# Mutating a helical minibinder against a YiaAB two helix domain-containing protein

The target, a bacterial YiaAB two helix domain-containing protein (or one domain of it): MNANKYLNSLGWGGGIVCLIAYSLNVQQILASDSALFLSMNTAGCCCLIYYTYKKEAFANTFLNTVYLCMTLLALSRHLTGLN

The starting design, a minibinder of 66 residues: SPYLALLRAALAQLKKEIKRFRETDSPEEREDIGLEIFDTIALIAQIVAQTGPEGEKIVAEALADV

Predicted starting complex, target first:
């Protein structure tokens, strides 16, 4: 398997993980602030950041990075305030 | 809400990607743009999970313009 096919598989896999997490949240099985939901979103988002960077789709890279940063800041603020 | 601002930016990106998909004749580039669209849709879904009904309204409004 060449590197381009591996990279495309990573893009599909990352997106699918994110969509599974979203589906579970919509069905009220998985809260949007749960450790599992955040872990799934983080893993998927990291995969897509790498995929989009290697594909030189930098607009998507930027948007995923901003979302990740915002999510981490929001989580950090909540955890600090709840301490 | 910063999530709502990001959602609007992601929807704008999705519209641009759909336009590029419609305009390209290259099968290889169509596949690449298709994955970019998929990535953007996945991002939008993640943001909507954080914004709830307000985010859903914004998505519906954006798609009505398509």

The site was largely helical. Binder helix 2 ran from the target's Trp12 and Tyr51, past Leu19, to Tyr22 and Phe37, while binder helix 1 covered the target's Leu63, Val66, Tyr67 and Met70. Amid these nonpolar and aromatic side chains, the target offered polar partners in Lys55, Asn60 and Asn64.

All structures and binding outcomes described here were computed, not measured. Each round placed mutations in the parent, meaning the best binder up to that point.

Round 1. L35N and L43P replaced two leucines in helix 2. Leu35 had rested against the target's Asn8, Trp12 and Tyr51, and Leu43 against its Leu63 and Tyr67. Predicted affinity fell, and the starting design remained the parent. No reliable bound structure emerged. Proline may have disrupted the helix, or polar asparagine may have suited the aromatic patch poorly.

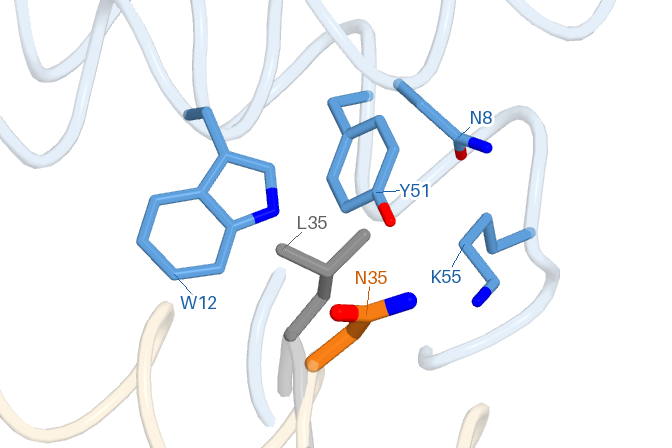
L35N beside target Asn8, Trp12, Tyr51 and Lys55, with the old side chain gray, the new one orange and target residues blue. In every panel, a dashed line is a polar contact in that particular model; a bond that most other predictions lack is treated as absent in the text.

Round 2. Y3R, L6I, L35F and A49L came together. In the parent, Tyr3 touched target Tyr67 and Met70, Leu6 touched target Val66 and Tyr67, Leu35 lay by target Trp12, and Ala49 met target Tyr22 and Phe37. The set lowered predicted affinity and was dropped. The binder's placement was uncertain, so crowding by the larger residues at 35 and 49 was only one possible cause.

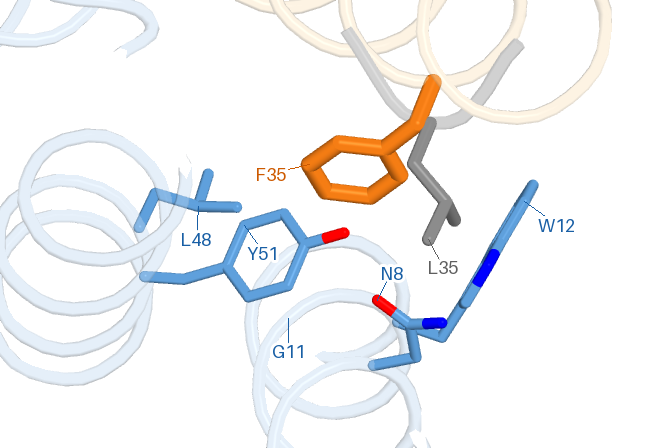
L35F with target Asn8, Gly11, Trp12, Leu48 and Tyr51.

Round 3. Y3F removed a hydroxyl from the ring beside target Tyr67 and Met70, and A42Y enlarged an alanine that touched target Leu19. Predicted affinity went down, leaving the parent unchanged. The complex could not be modelled with confidence, but a tyrosine plausibly needed more room than the middle of the interface allowed.

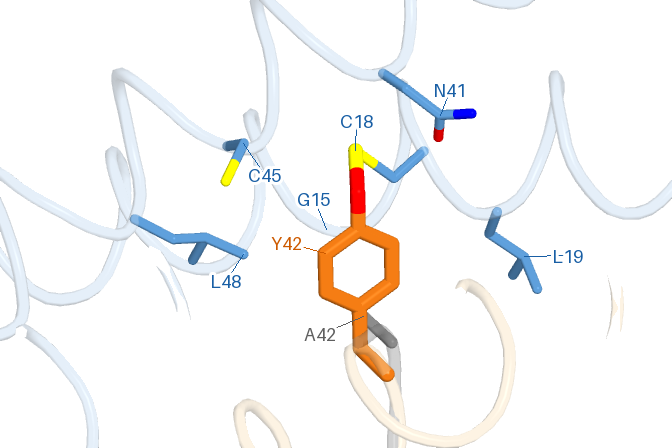
A42Y among target Gly15, Cys18, Leu19, Asn41, Cys45 and Leu48.

Round 4. D39S shortened an aspartate that touched target Leu48 and hydrogen-bonded to target Asn60 and Asn64. Q46V replaced a glutamine lying against target Cys18, Asn41 and Tyr67. Predicted affinity rose sharply, and both mutations passed into the new parent. Ser39 kept only the Leu48 contact, while Val46 retained the glutamine's neighbours and added target Phe37 and a backbone hydrogen bond to Tyr67. Binder Leu43 and Ala49 also reached target Asn64 and Asn25, respectively. Valine probably suited its partly aromatic surroundings, and burying the aspartate's charge may have cost more than its hydrogen bonds repaid. Neither mutation was tested alone.

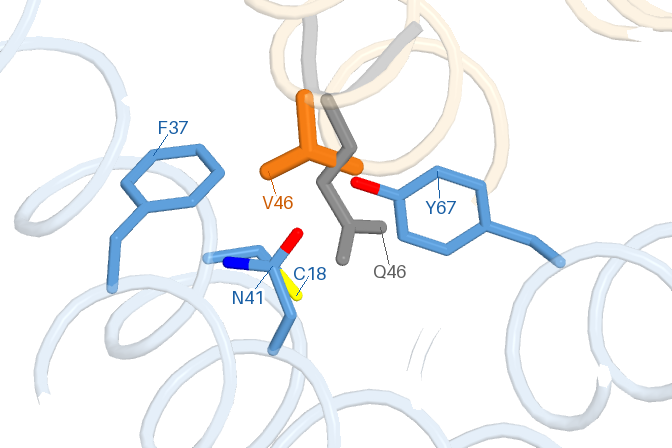
Q46V with target Cys18, Phe37, Asn41 and Tyr67.

Round 5. L6F enlarged a leucine that now touched target Leu63, Val66 and Tyr67, and V48A trimmed a valine that grazed target Tyr22. A large fall in predicted affinity ruled the pair out. Phe6 kept the same partners, Ala48 had no lasting contact, and binder Ala49 lost a backbone hydrogen bond to target Ser32. The end of helix 2 may have loosened, though these changes seemed small for such a fall.

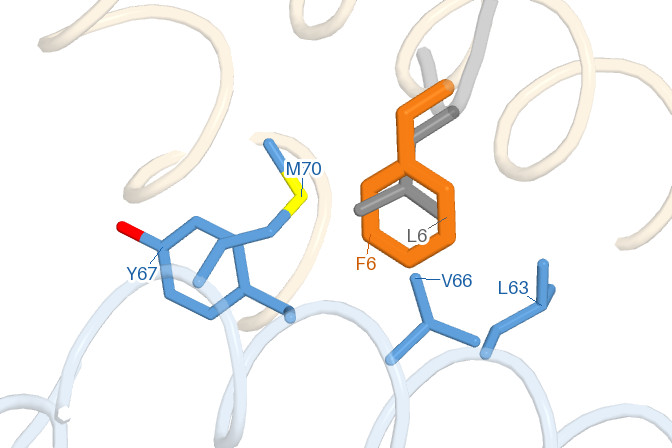
L6F beside target Leu63, Val66, Tyr67 and Met70.

Round 6. The mutations were Y3F, E17R, A45M and I47V. Binder Tyr3 and Ile47 had both touched target Tyr67, Glu17 had hydrogen-bonded to target Asn60, and Ala45 had sat against target Tyr22. Predicted affinity dropped steeply, and the parent stood. With no dependable structure, the cause could not be traced to any one contact.

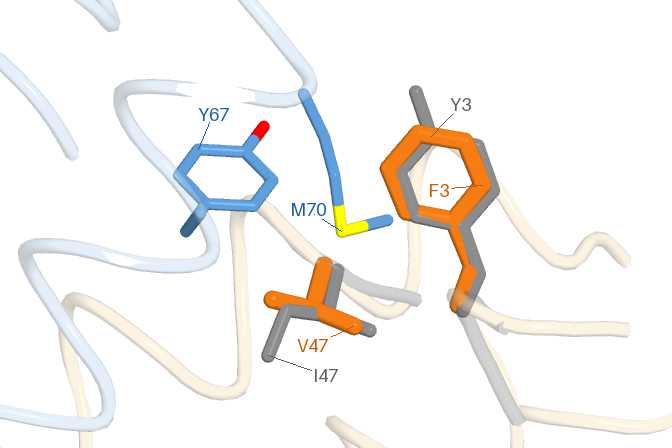
Y3F and I47V near target Tyr67 and Met70.

Round 7. L35V shortened the leucine against target Asn8, Trp12 and Tyr51, while I47W put a large ring in place of the isoleucine against target Tyr67. This variant fell far below the parent in predicted affinity and was discarded. Its binding mode was unresolved. Valine may have lacked the necessary reach, or tryptophan may have been too bulky.

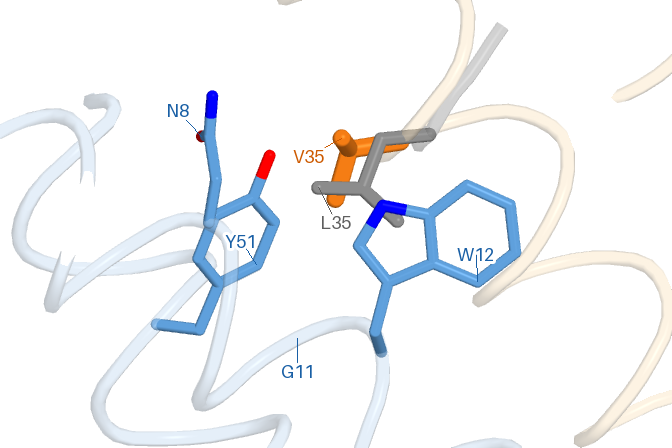
L35V with target Asn8, Gly11, Trp12 and Tyr51.

Round 8. E36M changed a glutamate in light contact with target Tyr51, Ala57 and Asn60, and A42W changed the alanine facing target Gly15 and Leu19. Predicted affinity fell heavily, so neither was kept. Met36 lay against target Ala57 and Asn60, and Trp42 reached target Cys18, Cys45, Leu48 and Tyr67. New hydrogen bonds appeared elsewhere, but binder Phe38 lost target Ile16 and Leu19, and binder Leu43 lost target Asn64. The tryptophan probably displaced its neighbours in gaining its own contacts, a reading consistent with the tyrosine in round 3.

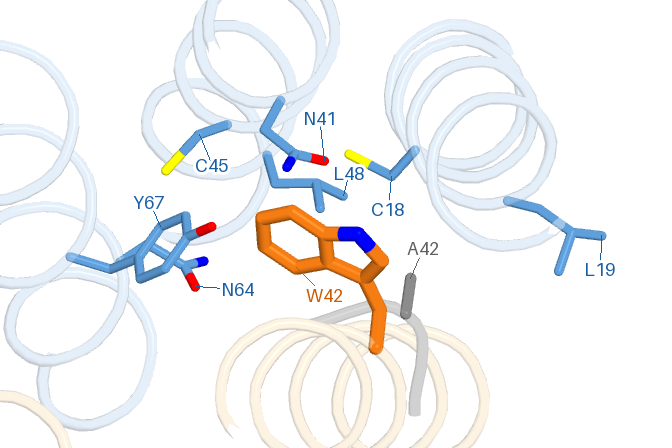
A42W among target Cys18, Leu19, Cys45, Leu48 and Tyr67.

Round 9. L6M, A9V, Q13M and E17L all lay in helix 1. Binder Leu6, Gln13 and, marginally, Ala9 had touched target Leu63, while Glu17 had hydrogen-bonded to target Asn60. The result was a fall in predicted affinity, and the parent was retained. Met6 added target Met70, Val9 settled against Leu63, and Met13 added target Ala59 and Asn60, but Leu17 had no stable partner. The extra nonpolar contact perhaps failed to make up for the lost hydrogen bond.

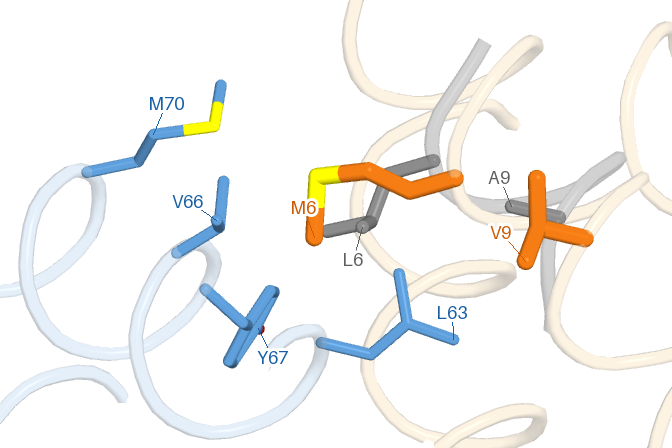
L6M and A9V beside target Leu63, Val66, Tyr67 and Met70.

Round 10. E17H replaced the glutamate bonded to target Asn60, and D25S altered a loop residue with no regular target contact. Predicted affinity climbed substantially, making this the new parent. His17 preserved the hydrogen bond, and Ser25 stayed off the interface. Binder Ala9 closed on target Leu63, Gln13 moved from that leucine to target Ala59, and Glu36 gained a backbone hydrogen bond to target Tyr51. Each mutation removed a negative charge, which may have helped, but their contributions could not be separated.

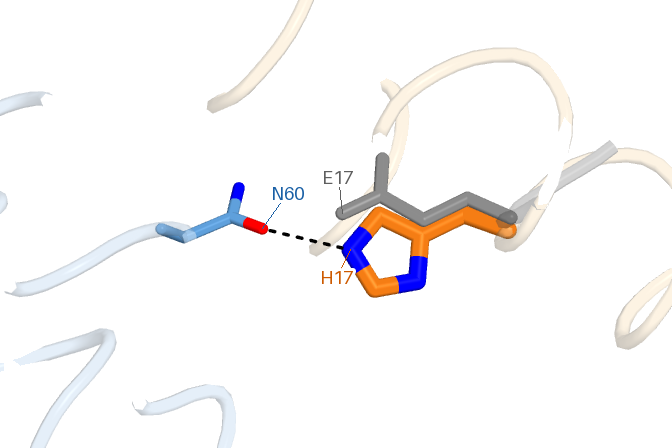
E17H beside target Asn60.

Round 11. D32I replaced the aspartate that formed a salt bridge with target Lys55, and V48A shortened the valine resting on target Tyr22. The pair sent predicted affinity sharply down and was not carried forward. Ile32 only brushed target Tyr51 and Lys55, Ala48 lost touch with the target, and binder Glu36 lost its backbone hydrogen bond. Losing the salt bridge was a likely cost, although V48A had also accompanied the large fall in round 5.

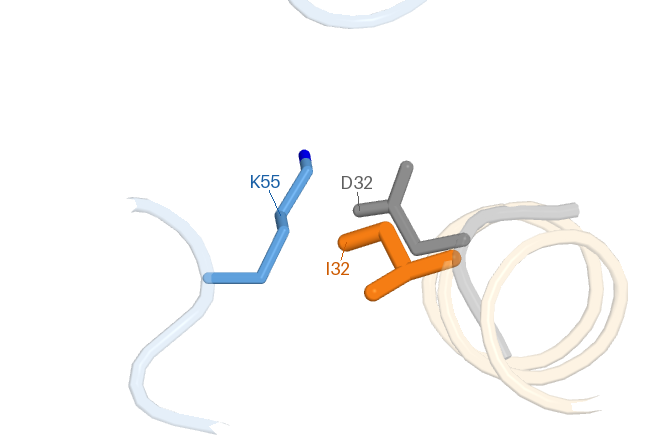
D32I beside target Lys55.

Round 12. Y3H, A9G, I47L and I58E spanned all three helices. Binder Tyr3 had touched target Tyr67 and Met70, Ala9 had met target Leu63, and Ile47 had met target Tyr67, whereas Ile58 lay outside the interface. Predicted affinity rose, and all four joined the parent. His3 and Leu47 kept their predecessors' partners, Gly9 only skimmed Leu63, and Glu58 made no lasting contact. Binder Gln50 gained a hydrogen bond to target Tyr67 as Val46 lost its backbone bond to that residue, and binder Gln13 and Val46 made contact with target Asn60 and Phe37, respectively. A small adjustment around Tyr67 may have accounted for the rise, but no single mutation could be credited.

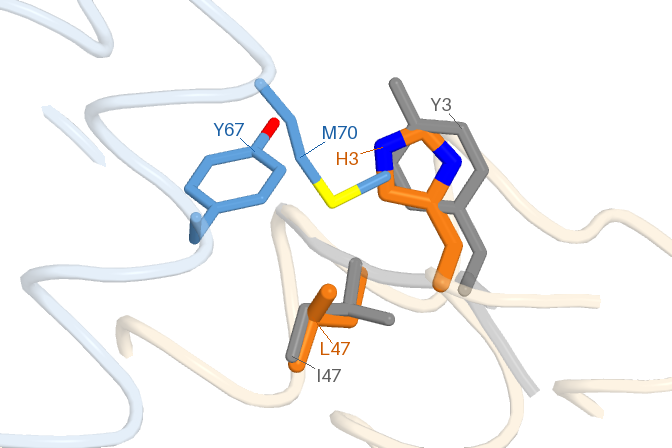
Y3H and I47L near target Tyr67 and Met70.

Round 13. Helix 2 received E36V, F38L, L43E and L47V. Glu36 had engaged target Tyr51, and Phe38 had covered target Trp12, Gly15, Ile16 and Leu19. Leu43 had touched target Leu63, Asn64 and Tyr67, sharing the last with binder Leu47. Predicted affinity plunged, and the parent stayed. Val36 touched target Lys55 instead, Leu38 held only Trp12, and Glu43 lost Tyr67, though Val47 kept it. Leucine apparently could not span the surface covered by the phenyl ring, and a charge at 43 probably suited its largely nonpolar surroundings poorly.

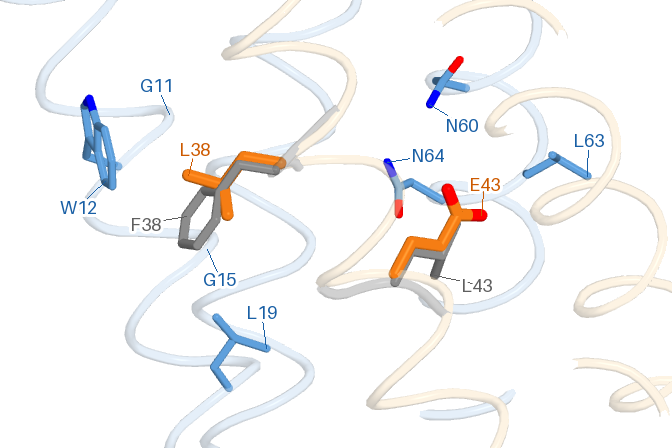
F38L and L43E with target Trp12, Gly15, Leu19, Leu63 and Asn64.

Round 14. This round combined Q13E, E36P, L47F and A49Y. Gln13 had touched target Ala59 and Asn60, Glu36 target Tyr51, and Leu47 target Tyr67. Ala49 had fitted against target Asn25 and Phe37, with a backbone hydrogen bond to target Ser32. There was a large drop in predicted affinity, and the set was abandoned. No trustworthy complex was obtained. Proline, which lacks the backbone NH used in helical hydrogen bonding, was one suspect, and the added aromatic bulk was another.

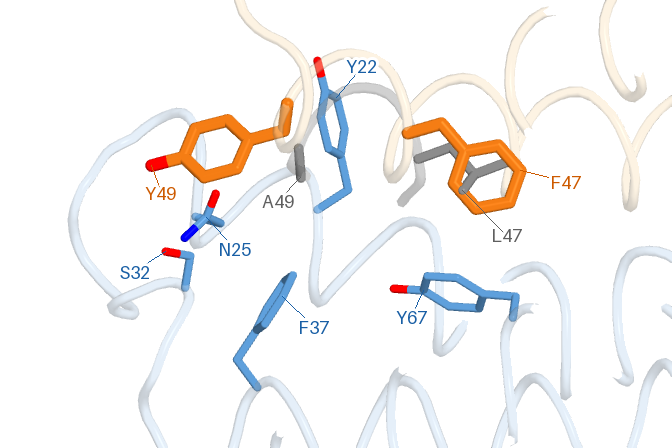
A49Y and L47F with target Tyr22, Asn25, Ser32, Phe37 and Tyr67.

Round 15. P2A, E36D, L47V and V48P changed residues that had touched the target's Met70, Tyr51, Tyr67 and Tyr22, respectively. Predicted affinity fell a long way, so none was kept. The binder could not be placed reliably. Aspartate, valine and especially proline favor helices less than the residues they replaced, so helix 2 may have been destabilized.

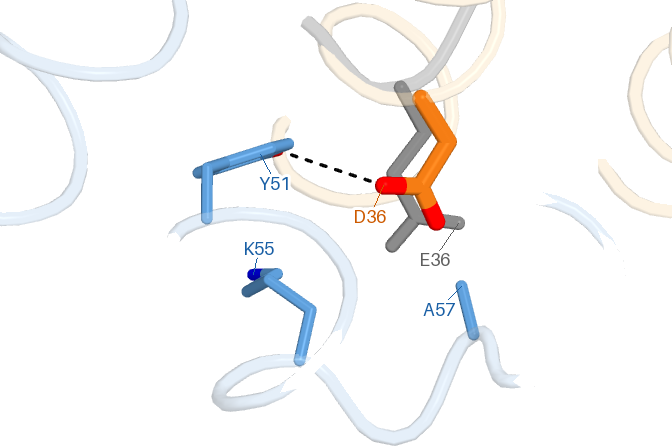
E36D beside target Tyr51, Lys55 and Ala57.

Round 16. Of T24V, R30T, S39N and A64E, only S39N changed an interface residue, a serine then touching target Tyr51. Together they lowered predicted affinity greatly, and the parent held. Asn39 reached target Gly11 and Leu48 as well as Tyr51, while the other three stayed clear of the target. Binder Glu36 lost its backbone hydrogen bond, Leu43 lost target Asn64, and Val46 lost target Phe37. Asparagine is close in size to the original aspartate, suggesting that small size mattered at 39, although the other mutations could have affected the fold.

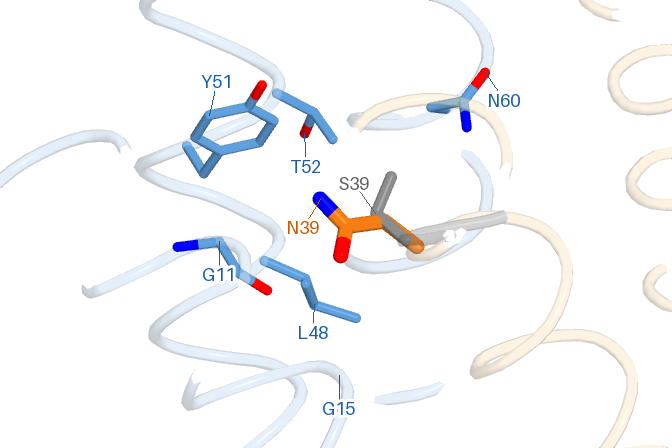
S39N among target Gly11, Gly15, Leu48, Tyr51, Thr52 and Asn60.

Round 17. L6M replaced the leucine against target Leu63, Val66 and Tyr67, and A49Y replaced the alanine beside target Asn25, Ser32 and Phe37. Predicted affinity fell steeply, and the pair was set aside. The modelled complex was too uncertain to reveal contacts. Crowding at 49 would fit rounds 2 and 14, but L6M had also been part of the fall in round 9.

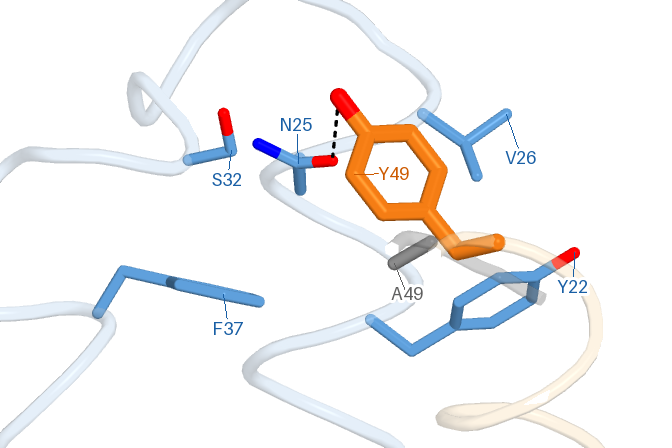
A49Y with target Tyr22, Asn25, Val26, Ser32 and Phe37.

The best design overall came from round 12 and carried Y3H, A9G, E17H, D25S, D39S, Q46V, I47L and I58E. Its predicted affinity was far above that of the start, and its interface was modelled with confidence.

Its sequence: SPHLALLRGALAQLKKHIKRFRETSSPEEREDIGLEIFSTIALIAVLVAQTGPEGEKEVAEALADV

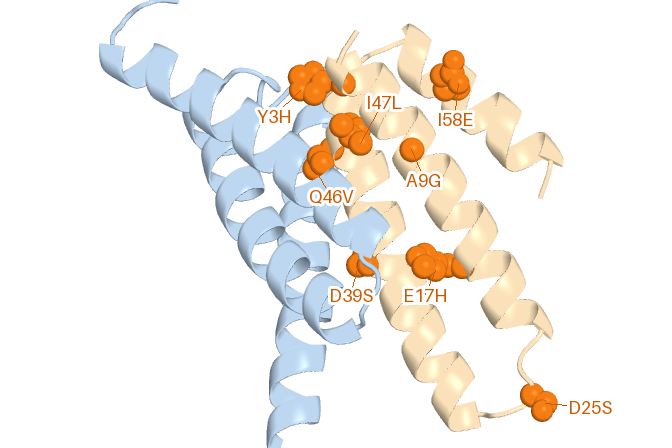
The whole final complex, with the target pale blue, the binder pale orange and side chains that differ from the start as orange spheres.

Because mutations always came in groups, the preferences of individual positions remained inferences. The predictions favored an intact helix 2 carrying most of the interface through nonpolar side chains: Leu35 and Phe38 around target Trp12, Leu43 and Leu47 against target Tyr67, a compact Val46 by target Cys18 and Phe37, and Val48 on target Tyr22. Between these they favored small residues, namely serine at 39 and alanine at 42, 45 and 49. On helix 1, Pro2, His3 and Leu6 covered the target surface from Leu63 to Met70.

The favored polar residues had specific partners: Asp32 for target Lys55, His17 and Thr40 for target Asn60, and Gln50 for target Tyr67 and the backbone of target Ser32. The predictions disfavored variants with proline in helix 2, bulky residues at 42 or 49, aromatic rings at 47, negative charge at 39 or 43, smaller side chains at 35, 38 or 48, or nonpolar replacements at 17 and 32.